The target is a SnoaL-like domain-containing protein from Devosiaceae.

Target sequence: MTQLIDVVRAYFRGIEQGDLNAVLDCYWDDAVQIEWPNRLKAKGDRRGIAQLAADFGKGRALLSRQSYEVERFAETANYVVVEVLWRGSLAMPVGKLAAGNEMVAHSSIAFDFRDGRITSQRNYDCFEEF

Starting antibody Fv, with each chain numbered sequentially: VH: EVQLVQSGAEVKKPGESLRISCKGSGYSFTSYGITWVRQMPGKGLEWMGRIQMKVLLTNYSPSFQGHVTISADKSISTAYLQWSSLKASDTAMYYCARPLNPSHGGLRYWGQGTLVTVSS VL: DIQMTQSPSSLSASVGDRVTITCRASQSIEKYLNWYQQKPGKAPKLLIYAASNLDSGVPSRFSGSGSGTDFTLTISSLQPEDFATYYCQQTYSTPLQTFGQGTKVEIK

All structures and outcomes here are computed, and none has been tested by experiment.

The first design combines VH V55I with VH P102R and is a far poorer predicted binder. In the starting complex, VH Val55 in CDR-H2 touches target Ala53, while VH Pro102 in CDR-H3 nestles against target Asp25, Cys26 and Arg117. The mutant cannot be placed reliably on the target. A long, positive side chain beside target Arg117 is a plausible culprit, but the two mutations are not separated.

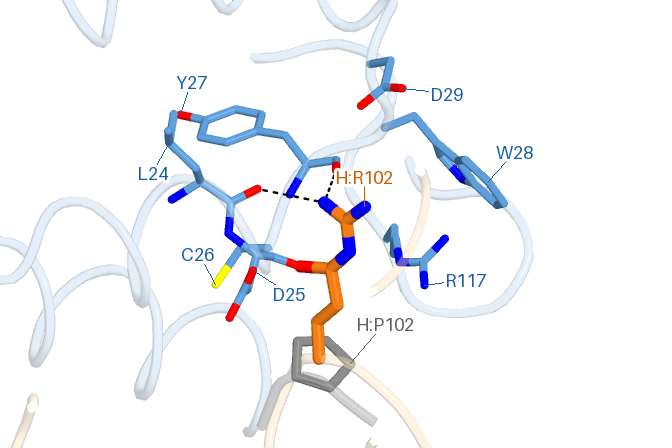
VH P102R with target Leu24 to Asp29 and Arg117; in the close-ups the old side chain is gray, the new one orange and the target blue. Only one of the repeated predictions is pictured each time, with dashes for its possible hydrogen bonds; the text goes by what most predictions agree on, which may be fewer bonds.

With VH S103A alone, predicted affinity rises sharply. This CDR-H3 residue lies against Asp6 and Val7 on a target helix both before and after, so a methyl group probably suits the spot better than a hydroxyl. Its neighbors also engage: VH Asn101 reaches target Thr2, VH Pro102 reaches Val7 and VH His104 reaches Asp6. The gain comes despite target Arg13 losing a salt bridge with VL Glu30 and a hydrogen bond with VL Tyr92. This becomes the running best.

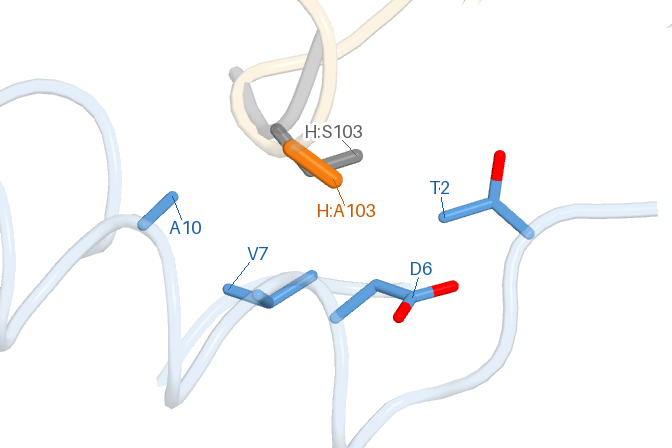
VH S103A with target Thr2, Asp6, Val7 and Ala10.

Adding VH T58A and VL S93T gives a better predicted binder, and both are carried forward. Old and new residues alike only graze the target, VH position 58 at Asn21 and VL position 93 at Gln17. The new interaction is elsewhere, a hydrogen bond from VH Gln52 to target Asp25. The effect may therefore be indirect, and neither mutation can be credited alone.

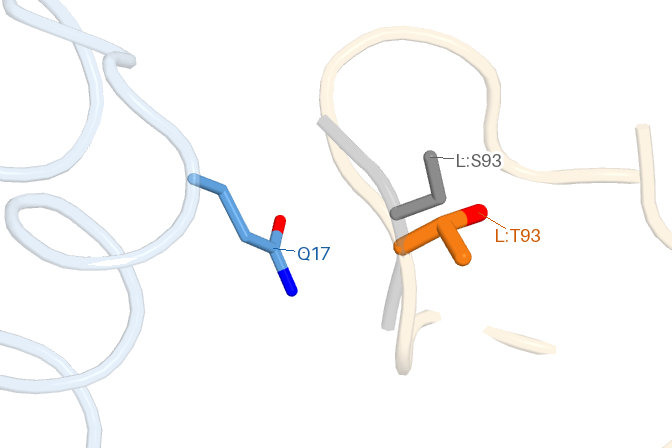
VL S93T with target Gln17.

VH N59P together with VL P95D scores below the running best. VH Asn59 hydrogen-bonds to target Asn21, which proline's side chain cannot do. In CDR-L3, VL Asp95 makes closer contact with target Asp19 than the proline does, including a backbone hydrogen bond, but it also brings two negative charges together. Hydrogen bonds from VL Thr94 to target Gln17 and from VH His104 to target Asp6 disappear too. Either mutation could be responsible, and both are dropped.

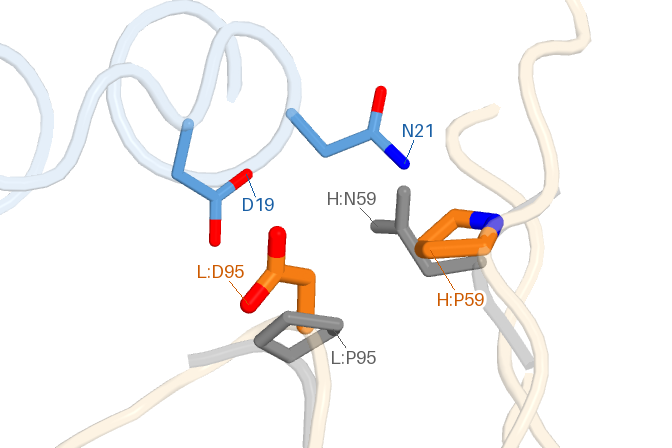
VL P95D and VH N59P with target Asp19 and Asn21.

Predicted affinity falls with VH I51K, which is not kept. VH Ile51 has no persistent contact with the target, and the lysine merely brushes Asn21. The surrounding CDR-H2 contacts shuffle: VH Arg50 and the VH Gln52 backbone gain contacts with target Asn21, VH Val55 meets target Leu20, and VH Leu57 loses its packing against Asn21. These exchanges do not clearly explain the decline.

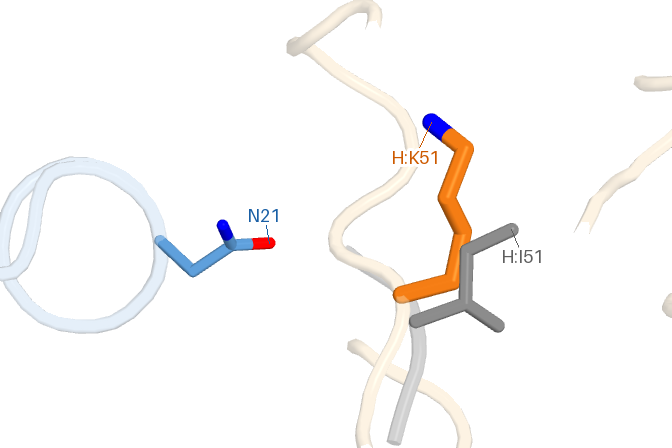
VH I51K with target Asn21.

The next design carries VH K54M, N59H and A103Y plus VL Y92W, and its predicted affinity is far lower. No dependable complex emerges, so we can only look at what is replaced. VH Lys54 forms a salt bridge with target Asp29 and a hydrogen bond to the Tyr27 backbone, and methionine can supply neither. VH Asn59 bonds to target Asn21, VH Ala103 sits against target Asp6 and Val7, and VL Tyr92 makes backbone hydrogen bonds to target Arg13 and Gln17. Lost charge and added bulk are both possible causes, and the running best stands.

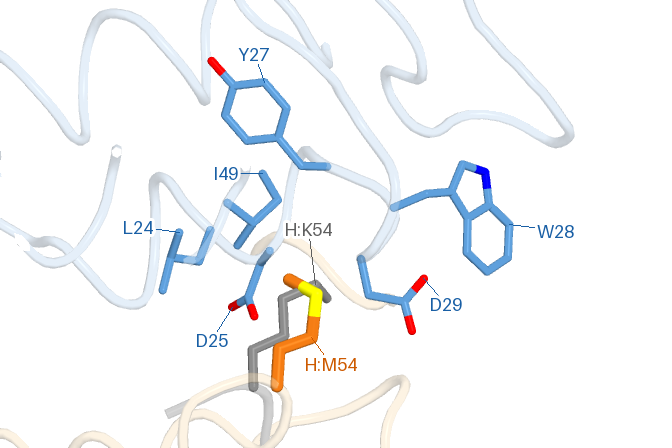
VH K54M with target Leu24, Asp25, Tyr27, Trp28, Asp29 and Ile49.

VH Y32F with VH N101D scores above the running best and replaces it. The contacts are essentially unchanged. VH Phe32 in CDR-H1 rests against target Arg117 as the tyrosine does, and VH Asp101 keeps the asparagine's hydrogen bond and packing with target Thr2. A carboxylate may be the better partner for that threonine, although this pair cannot establish it.

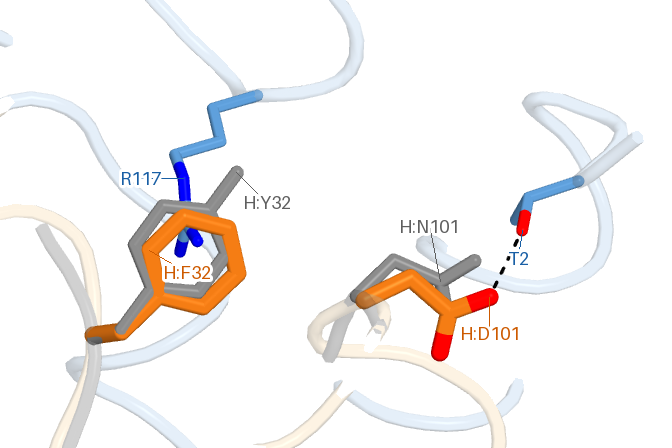
VH N101D and Y32F with target Thr2 and Arg117.

Next come VH F32Y, I51K and G105L with VL Y92L, and predicted affinity rises. The restored VH Tyr32 still lies against target Arg117. VH Lys51 and Leu105 just skim target Asn21 and Asp25 respectively, where their predecessors make no lasting contact. VL Leu92 gives up the tyrosine's contacts with target Arg13 but retains the backbone hydrogen bond to Gln17.

Nearby, VH Gln52 gains a backbone hydrogen bond to target Asn21 and packing against Asp25, and VH Val55 reaches target Leu20, while VH Leu57 again loses its packing against Asn21. VH Lys54 loses contact with target Trp28 but also escapes the like charge of Arg117, which may help. All these mutations enter the running best, including I51K, which is unfavorable alone in the earlier background. It may be helping here or simply be outweighed by the others.

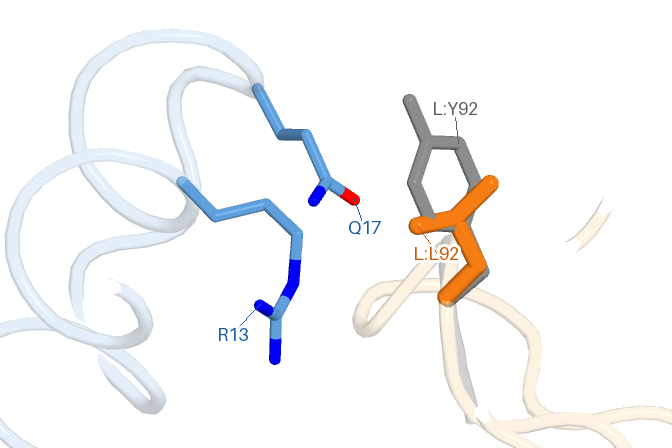
VL Y92L with target Arg13 and Gln17.

Pairing VH K54V with VL Y32Q makes a much poorer predicted binder, with no trustworthy binding geometry. VH Lys54 lies along target Leu24 and Ile49 and forms the salt bridge to Asp29, whereas valine is short and uncharged. VL Tyr32 in CDR-L1 both presses against and hydrogen-bonds to target Arg13, and glutamine lacks its ring. As with methionine, replacing this lysine accompanies a collapse, though again in company with another change. Neither mutation is retained.

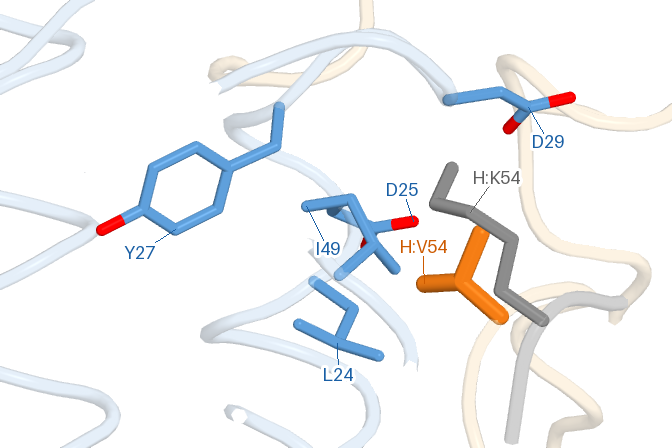
VH K54V laid onto the earlier design's pose, with target Leu24, Asp25, Tyr27, Asp29 and Ile49.

Predicted affinity drops steeply with VH S31G and H104Q, and the pair is discarded. VH Gly31 preserves the backbone hydrogen bond to target Arg117 but has no side chain to lay against Trp28. VH Gln104 still touches target Thr2 but loses the histidine's contact with Asp6. CDR-H3 seems to loosen more generally, since VH Pro102 leaves target Val7 and VH Ala103 loses a backbone hydrogen bond to target Arg13.

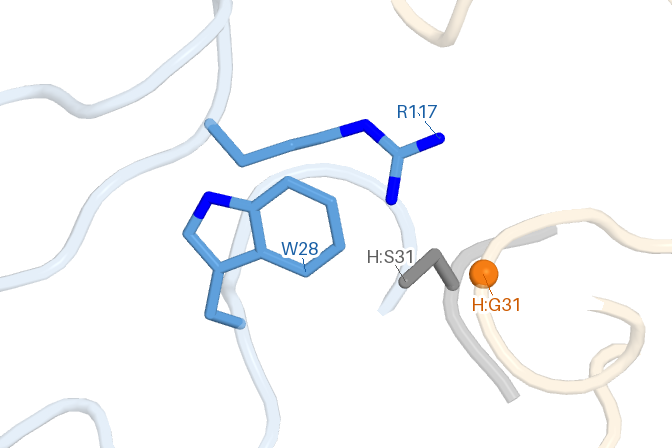
VH S31G with target Trp28 and Arg117.

VH S31G returns alongside VH H104R, VL N53S and VL P95Q, in a design that scores below the running best and is set aside. VH Gly31 again misses target Trp28, though VH Ser28 and Lys54 now touch it. VH Arg104 hydrogen-bonds to target Thr2 but, like glutamine, does not hold Asp6. VL position 53 stays clear of the target, and VL Gln95 trades packing against target Gln17 for a hydrogen bond to the Gly18 backbone. The salt bridge from VH Lys54 to target Asp29 is lost as well, so several losses could contribute.

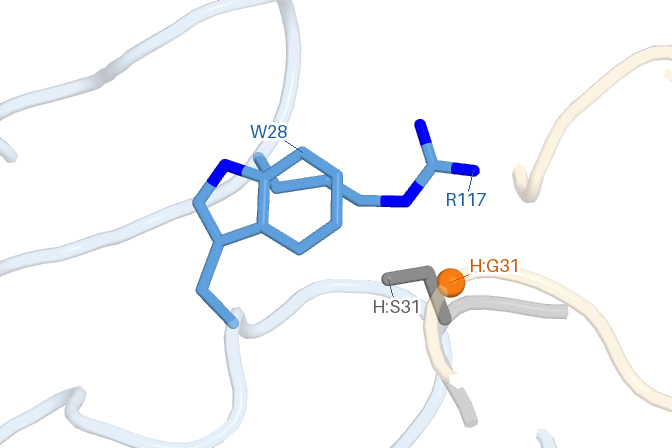
VH S31G with target Trp28 and Arg117.

The design with VH T30A and A103R is a far poorer predicted binder and is not carried forward. Its placement on the target is too uncertain to read contacts from. Alanine cannot make the hydrogen bond from VH Thr30 to target Asp29. Arginine at VH position 103 probably crowds the helix at target Asp6 and Val7, as tyrosine may also do, but neither bulky residue is tested alone.

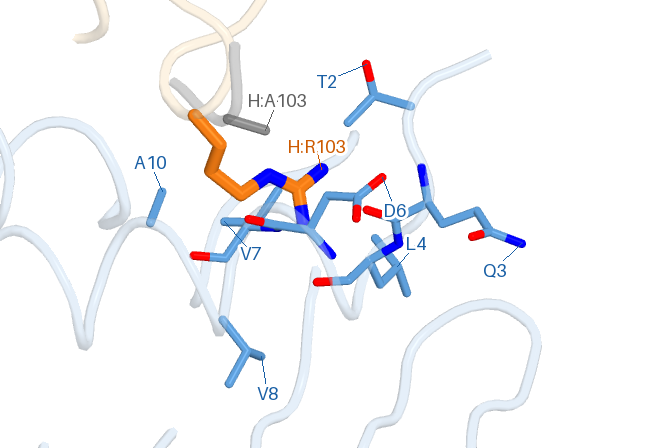
VH A103R laid onto the earlier design's pose, with target Thr2, Gln3, Leu4, Asp6, Val7, Val8 and Ala10.

VH L57F leaves predicted affinity about the same, and the running best keeps its leucine. Both residues hydrogen-bond to target Asn21 through the backbone, which probably explains why the side chain makes so little difference.

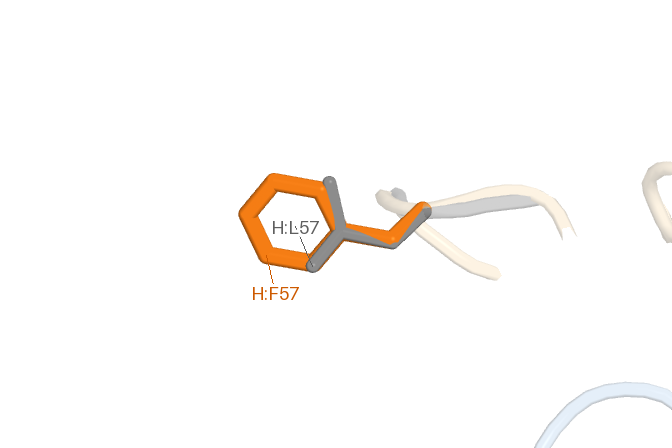
VH L57F, with no target residue close enough to be drawn.

With VH G33R, predicted affinity is much lower and the model finds no convincing complex. VH Gly33 sits at the edge of contact with target Asp25. An arginine might seem a natural partner for that aspartate, but VH Arg50 already pairs with it, and there is probably no room for a large side chain. The glycine stays.

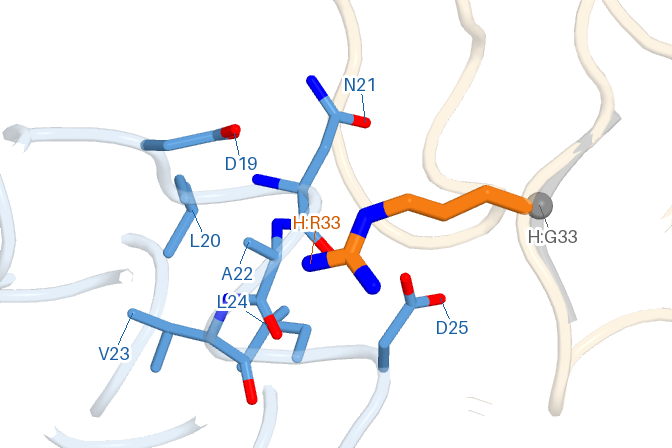
VH G33R laid onto the earlier design's pose, with target Asp19 to Asp25.

The best design overall is therefore the one that introduces VH G105L and VL Y92L. It carries VH I51K, T58A, N101D, S103A and G105L with VL Y92L and S93T, has a confidently modelled interface, and is a far better predicted binder than the start.

Final sequence: VH: EVQLVQSGAEVKKPGESLRISCKGSGYSFTSYGITWVRQMPGKGLEWMGRKQMKVLLANYSPSFQGHVTISADKSISTAYLQWSSLKASDTAMYYCARPLDPAHLGLRYWGQGTLVTVSS VL: DIQMTQSPSSLSASVGDRVTITCRASQSIEKYLNWYQQKPGKAPKLLIYAASNLDSGVPSRFSGSGSGTDFTLTISSLQPEDFATYYCQQTLTTPLQTFGQGTKVEIK

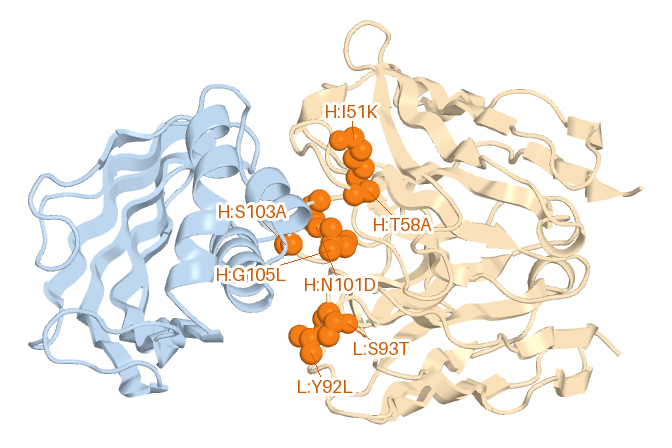
The whole final complex, with the target pale blue, the binder pale orange and side chains that differ from the start as orange spheres.

For this target, the predictions favor a compact CDR-H3 against the helix bearing Asp6 and Val7. Alanine at VH 103 has the clearest support, flanked by VH Pro102 and His104, with VH Asp101 bonding to target Thr2. They also favor keeping positive partners for the target's acids, VH Arg50 for Asp25 and VH Lys54 for Asp29, supported by hydrogen bonds from VH Gln52, Asn59 and Thr30. VH Ser31 covers target Trp28, and aromatic rings at VH 32 and VL 32 meet target Arg117 and Arg13. VL Thr94 and Pro95 engage target Gln17 and Asp19, while VH 57 tolerates either leucine or phenylalanine.

The predictions argue most directly against arginine at VH 33. With the weaker evidence of combined mutations, they also disfavor bulk at VH 102 or 103, an uncharged residue at VH 54, glycine at VH 31, and an acidic side chain beside target Asp19.